The binder covers a patch where a helix lies against a β-sheet in the WGR domain-containing protein from Pseudomonadota. The surface is rich in arginine, with aromatic and aliphatic side chains among the charges.

The target sequence, possibly one domain of the protein: MVARARWETVQRWYEAELVRDLLGDWVLMRRWGSKTSRQHGELSHLVAGEAEGRQFIERINLVRLRRKPAYWRVY

The starting binder, a 124-residue nanobody: EVQLVESGGGVVQPGGSLRLSCAASGFTLSDYAMYWYRQAAGIERELIAAIESGGYTYYVDSVKGRFTISRDNSENTMYLQMNSLRAEDTGLYYCARGKDAIDIGPFDEDVDSWGQGTLVTVSS

Here is the predicted structure of the unmutated complex.
């Protein structure tokens, strides 16, 4: 694991984690869910490198912070 | 004005196939995350598939392998190909536009526009 971030509201959570896998590929893992129901999901995809992965996390940060209600960043 | 118009719903036997269309106007469809939701009677609307601007796709487990989301950017239209339909797939299917190009979010706060829905009934 190289980088991670988590955002929450009272009812929701969202996570992103950048890892370098055993093959040397950079993978961005995204997960999301409800704190009050069983709704959840995940999506993983390759990124070209560490810089692209961190840029993707910062884009997610901007998206989550401007929701209504706004998510707050936990880490 | 942003508009989303679903079509292609109908009555089909179990095991059958349908293809839903979502024609978008007032925006470029490929600039946004786009979603398909469905709502069965008496339960909350649920996300079943999504496609981000960059082309990454997501499916819930109950439809994975049976449903395929796609888009035709020249027609500004999104599709849902539904194969191997089951009785539990019966419901009102909505397309929806996300607030952003990325960040598949399955909740109401992630959607800024909804279509009116197209009804799919799977019955023998």
């Amino acid at each position: 694991m190289v980088a991670r971030a988590r955002w929450e509201t009272v009812q929701r959570w969202y996570e992103a984690e950048l890892v370098r896998d055993l093959l040397g590929d950079w993978v961005l893992m995204r997960r999301w869910g409800s704190k009050t129901s069983r709704q959840h999901g995940e999506l993983s995809h390759l990124v070209a490198g560490e810089a692209e992965g961190r840029q993707f996390i910062e884009r997610i940060n901007l998206v989550r912070l401007r929701r209504k209600p706004a998510y707050w960043r936990v880490y | 004005e942003v508009q989303l118009v679903e079509s292609g719903g109908g009555v089909v036997q179990p095991g059958g196939s349908l293809r839903l269309s979502c024609a978008a106007s007032g925006f470029t469809l490929s600039d946004y995350a786009m979603y398909w939701y469905r709502q069965a009677a008496g339960i909350e609307r649920e996300l079943i598939a999504a496609i981000e601007s960059g082309g990454y796709t997501y499916y819930v487990d109950s439809v994975k392998g049976r449903f395929t989301i796609s888009r035709d950017n020249s027609e500004n239209t999104m599709y849902l190909q539904m194969n191997s339909l089951r009785a539990e797939d019966t419901g009102l299917y909505y397309c929806a536009r996300g607030k952003d190009a990325i960040d598949i979010g399955p909740f109401d706060e992630d959607v800024d526009s909804w279509g009116q829905g197209t009804l799919v009934t799977v019955s023998s």

Structures and effects on binding are all computed, reflecting how a structure prediction model judges the interface, and none is measured. Numbering is sequential along each chain, with no antibody scheme.

At the start, the binder's CDR2 sits on the sheet, with E52 paired to target R30, Y56 against target H45 and Y58 against target W32. CDR3 spans both sheet and helix. Each variant is built on the incumbent, the best design so far, and substitutions always refer to the binder.

F107Q may render the binder more potent at binding the target than the starting design. In CDR3, the phenylalanine lies across target R12, G33, S34 and Q39, while glutamine keeps only R12. Elsewhere, binder I102 reaches target I60, and binder D103 trades its contact with target Y14 for a salt bridge to R67. The gain may come from this adjusted fit against the helix. F107Q is carried forward.

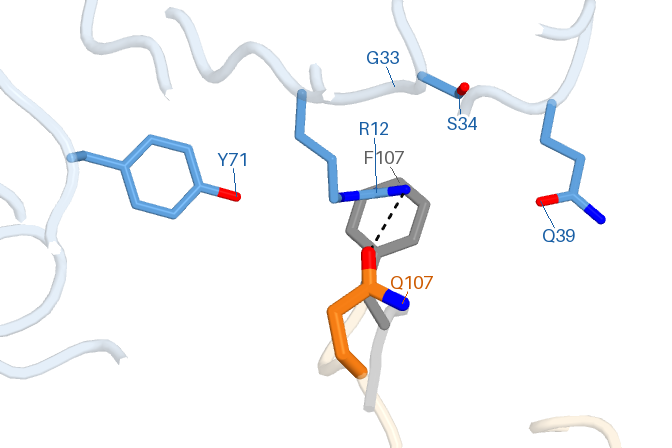
F107Q, with the old side chain in gray, the new in orange, and target R12, G33, S34, Q39 and Y71 in blue. Each close-up shows one of several predicted models, with close polar atoms joined by dashes; some don't hold up in repeat predictions, and the text doesn't count them.

The Y56N/K99R/P106Q variant shows improved predicted binding and becomes the incumbent. In CDR2, N56 keeps the hydrogen bond to target H45 but loses the one to the L46 backbone. In CDR3, R99 only grazes target R67, and Q106 rests on target W32, where the incumbent's proline has no steady contact. That is a plausible source of the gain, though the substitutions cannot be separated.

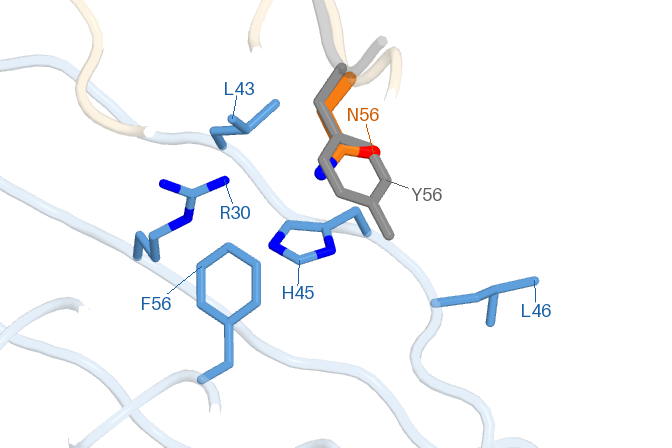
Y56N beside target L43, H45 and L46.

Introduced into the binder, N56Y/I102F/E109D gives a predicted affinity that is severely compromised. In the incumbent, I102 nestles among F56, R59, I60 and V63 of the target helix, and E109 just brushes target K68. The variant cannot be placed reliably, so there are no new contacts to explain the loss.

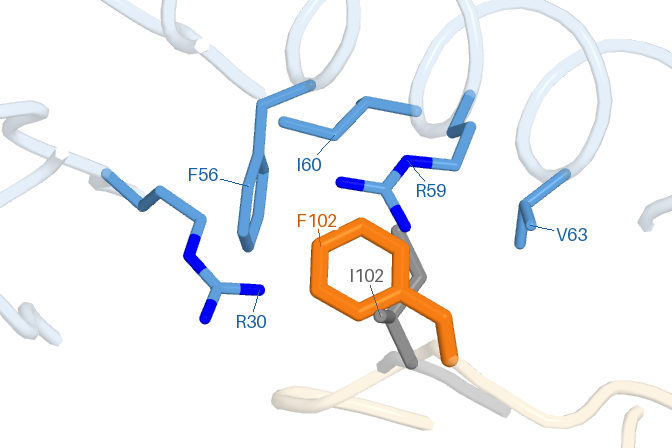
I102F with target F56, R59, I60 and V63.

N56Y/Q106P/Q107F may leave the binder far less potent than the incumbent. This restores the starting sequence except for R99. The binder shifts, F107 again spreads over the target from R12 to Q39, and E109 gains polar contacts with target R12 and Y71, but I102 loses target I60. Added contacts apparently need not mean a better fit, and K99R alone does not seem to account for the earlier gains.

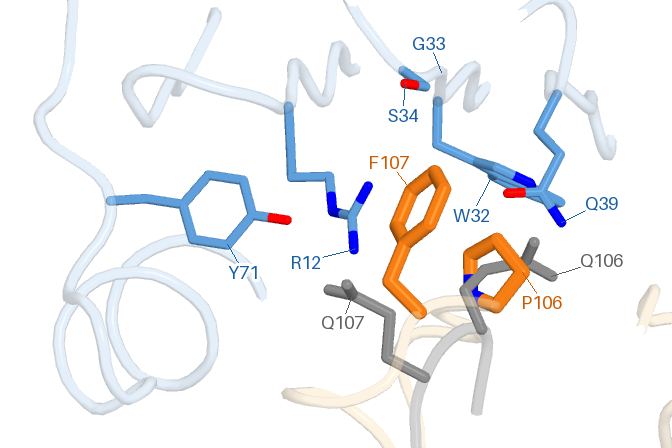
Q107F and Q106P near target R12, W32, G33, S34 and Q39.

The T57Y/I102Y/Q106M variant shows reduced binding in the model. Position 57 stays at the fringe of target L43, and M106 still leans on target W32. Y102 keeps target F56 and R59 but loses I60 and V63, which suggests that the ring fits the helix less well. A new backbone hydrogen bond from binder I104 to target Y14 does not rescue the variant.

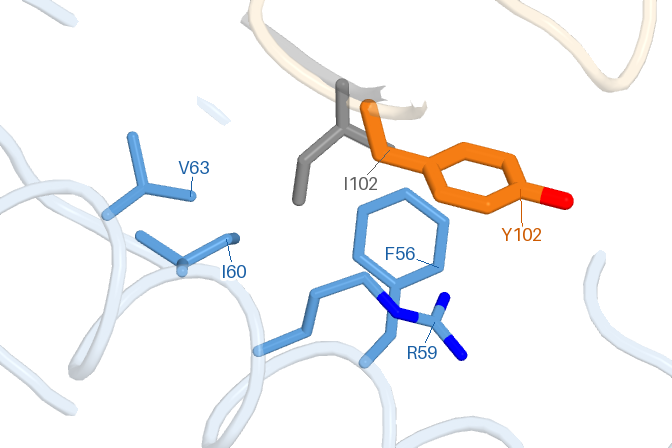
I102Y against target F56, R59, I60 and V63.

With I102P/D103E, the expected affinity is badly compromised. The incumbent's D103 touches target V63 and forms salt bridges with R64 and R67. Glutamate keeps the charge with a longer reach, and proline constrains the backbone, so either might disturb the loop. The modelled complex is too uncertain to tell.

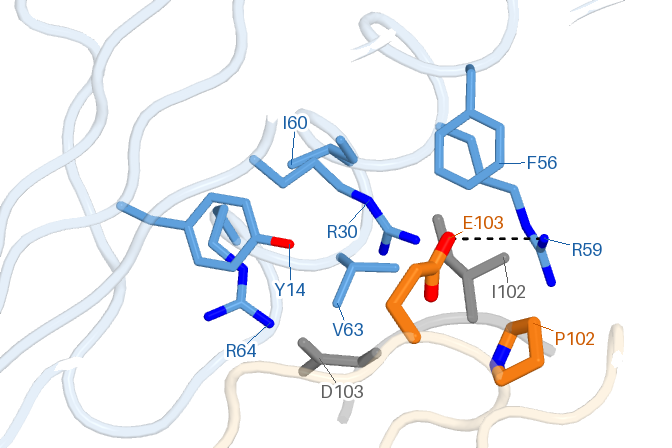
D103E and I102P near target Y14, F56, I60, V63 and R64.

T57I/G105P may make the binder more potent than the incumbent, and both substitutions are carried forward. Direct contacts explain little: residue 57 skims target L43 either way, and residue 105 has no stable partner. Binder Q106 does gain contact with target R12. Proline might steady CDR3, or isoleucine might suit CDR2, but neither is tested alone.

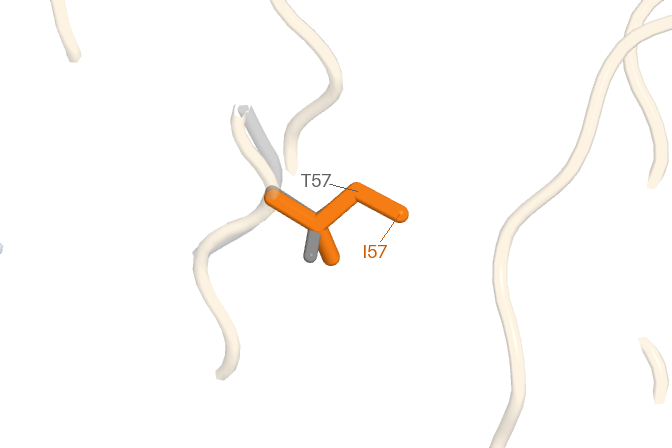
T57I, with no target residue close enough to be drawn.

The D100G/D110K variant shows sharply reduced predicted binding. In CDR3, D100 touches target V63 and pairs with R66 and R67, and D110 also pairs with R67. Glycine loses its contacts, and K110 manages only a backbone hydrogen bond to R67. Stripping acids from an arginine cluster and adding a positive charge probably outweighs the new hydrogen bonds at binder positions 106 and 107.

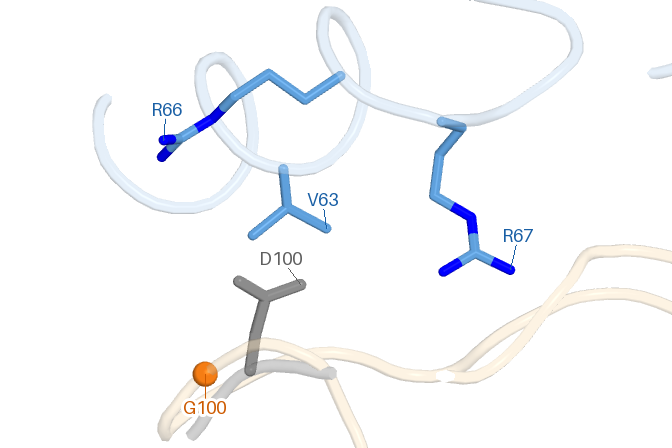
D100G beside target V63, R66 and R67.

Introducing N56M/Y58T/D103R gives a greatly weakened computed affinity, with no trustworthy placement to inspect. The substitutions remove the amide that bonds to target H45, remove a ring from target W32, and put arginine where an acid pairs with target R64 and R67. Charge repulsion is a reasonable suspect, but any of them could contribute.

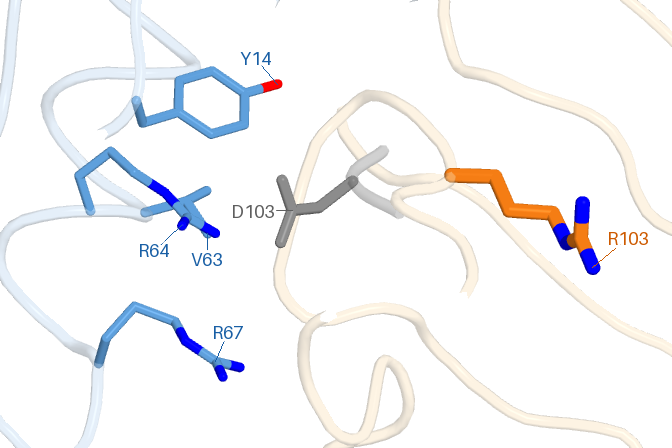
D103R with target Y14, V63, R64 and R67.

I102F/Q106G may render the binder much less potent. Like tyrosine, F102 holds target F56 and R59 while losing I60 and V63. The incumbent's Q106 lies against target R12 and W32 and hydrogen-bonds to R12 and Y71, whereas glycine merely grazes R67. Binder D100 also loses its bridge to target R67, so the damage may come from several places.

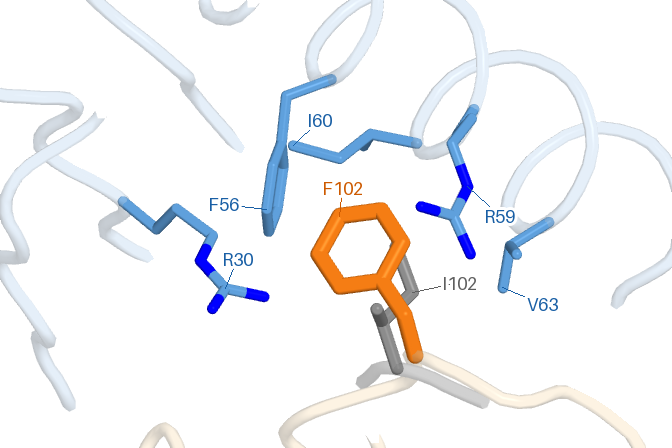
I102F among target R30, F56, R59, I60 and V63.

The I57L/R99N/I102L variant shows far weaker modelled binding. Positions 57 and 99 have little contact to lose. L102, however, gives up target I60 and V63 just as the aromatics do, and binder N56, D100 and I104 lose interactions with target H45, R67 and L43, respectively. Leucine matches isoleucine in size, so where the side chain branches may matter.

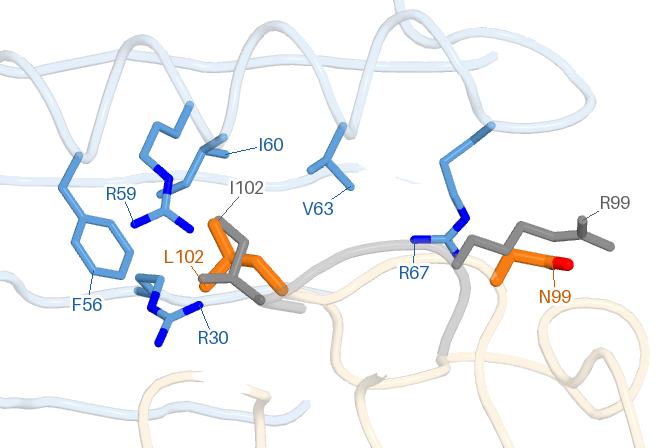
I102L and R99N near target F56, R59, I60, V63 and R67.

Placed in the binder, D100T/D110R gives a predicted affinity that is heavily compromised. T100 still touches target V63 but cannot form salt bridges, and R110 hardly meets target R67. Binder E109 picks up a bridge to R67, apparently too little to replace the missing aspartates.

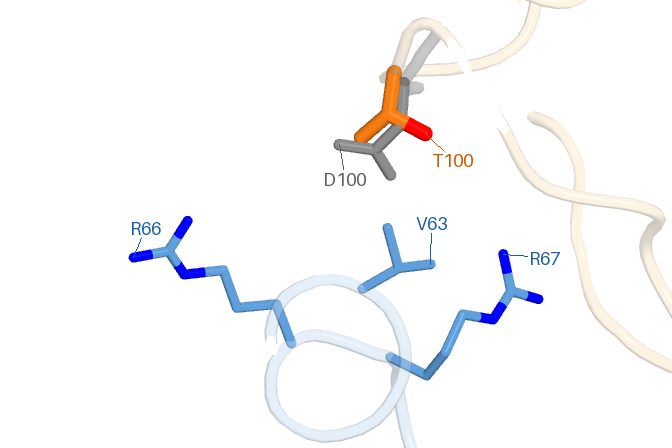
D100T next to target V63, R66 and R67.

N56Y may leave the binder about as potent as the incumbent, which keeps its place. Tyrosine stays against target H45 without the hydrogen bond, so that bond seems dispensable here. This also suggests that the earlier losses involving N56Y stem mainly from the accompanying substitutions.

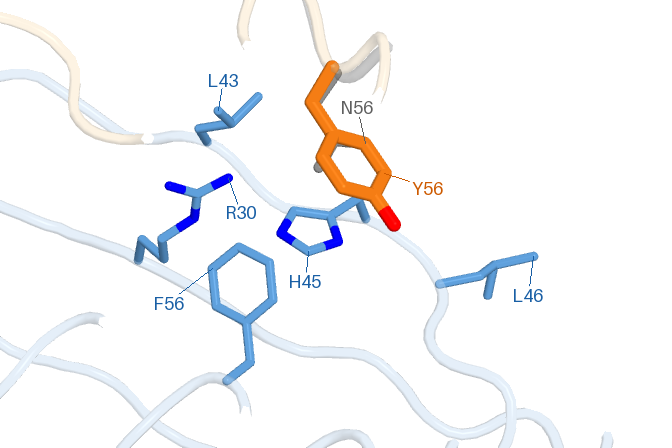
N56Y beside target L43, H45 and L46.

The D103T variant shows greatly reduced predicted binding. Threonine loses the salt bridges to target R64 and R67 and the contact with V63, and neighbouring binder I104 slips off target L43. As a lone substitution, it points directly to D103, which probably anchors this stretch of CDR3.

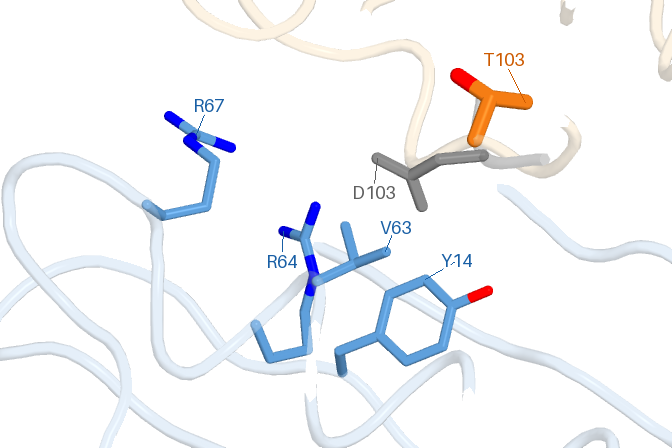
D103T with target Y14, V63, R64 and R67.

With I57Q/I102L, the computed affinity falls steeply. Q57 remains marginal to target L43, while L102 again loses target I60 and V63, and binder N56 and D100 lose their polar links to target H45 and R67. The repeated pattern implicates leucine, although both leucine variants also replace I57.

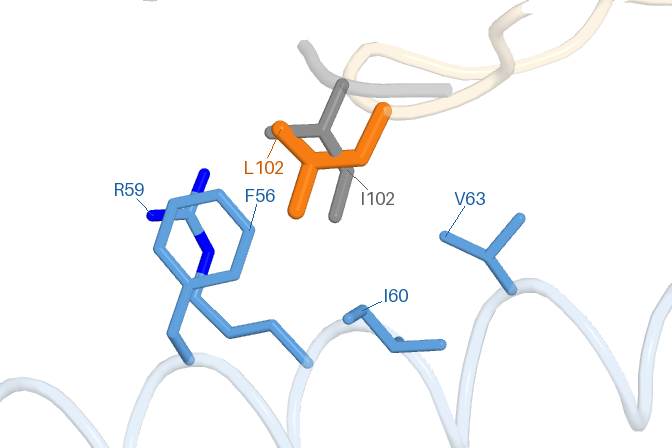
I102L against target F56, R59, I60 and V63.

D100T alone may render the binder far less potent than the incumbent. Contact with target V63 survives, but the bridges to R66 and R67 go, as does the hydrogen bond from binder N56 to target H45. With D110 still present, the result suggests that the acid at 100 matters in its own right.

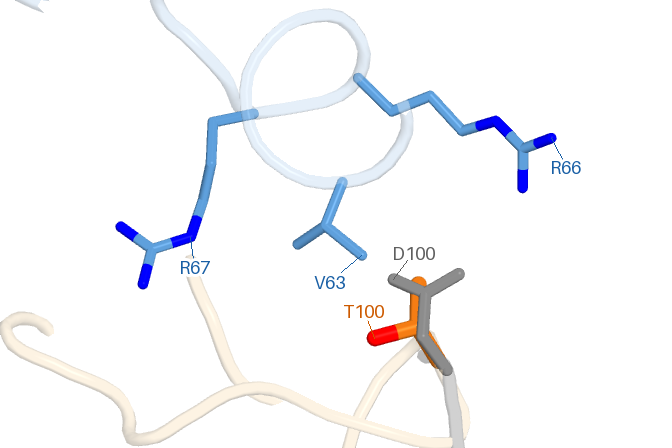
D100T beside target V63, R66 and R67.

The best design overall carries Y56N/T57I/K99R/G105P/P106Q/F107Q. It is predicted to bind far better than the start, and its interface is modelled with confidence.

Its sequence: EVQLVESGGGVVQPGGSLRLSCAASGFTLSDYAMYWYRQAAGIERELIAAIESGGNIYYVDSVKGRFTISRDNSENTMYLQMNSLRAEDTGLYYCARGRDAIDIPQQDEDVDSWGQGTLVTVSS

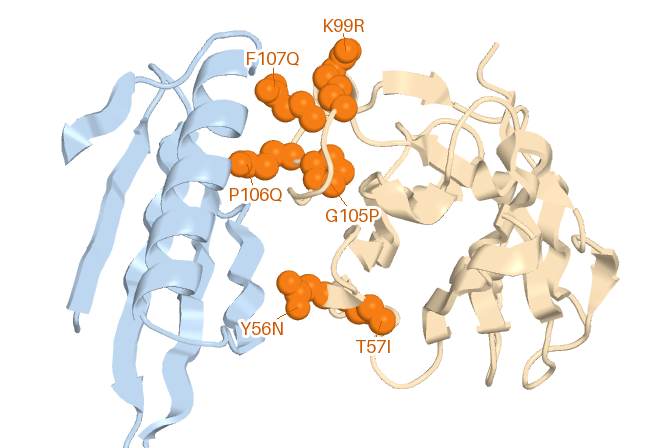
The final complex, with the target in pale blue, the binder in pale orange, and side chains that differ from the start as orange spheres.

Against this target, the predictions favor a CDR3 with acids flanking a compact hydrophobic residue. Aspartates at binder 100 and 103 engage target R64, R66 and R67, and they have the clearest support. D110 joins them, though it is never changed alone. At 102, isoleucine is the only residue tried that is seen to reach target I60 and V63 as well as F56 and R59.

On the sheet, the predictions favor glutamine over phenylalanine at binder 107. Q106, against target R12, W32 and Y71, is favored only as part of a combination, as are I57 and P105. Binder E52 pairs with target R30, and binder Y58 and I104 cover target W32, but their individual worth is untested. Position 56 accepts asparagine or tyrosine. The changes to avoid are neutral or positive replacements for the aspartates facing the arginine cluster and, on less direct evidence, aromatics, leucine or proline at 102.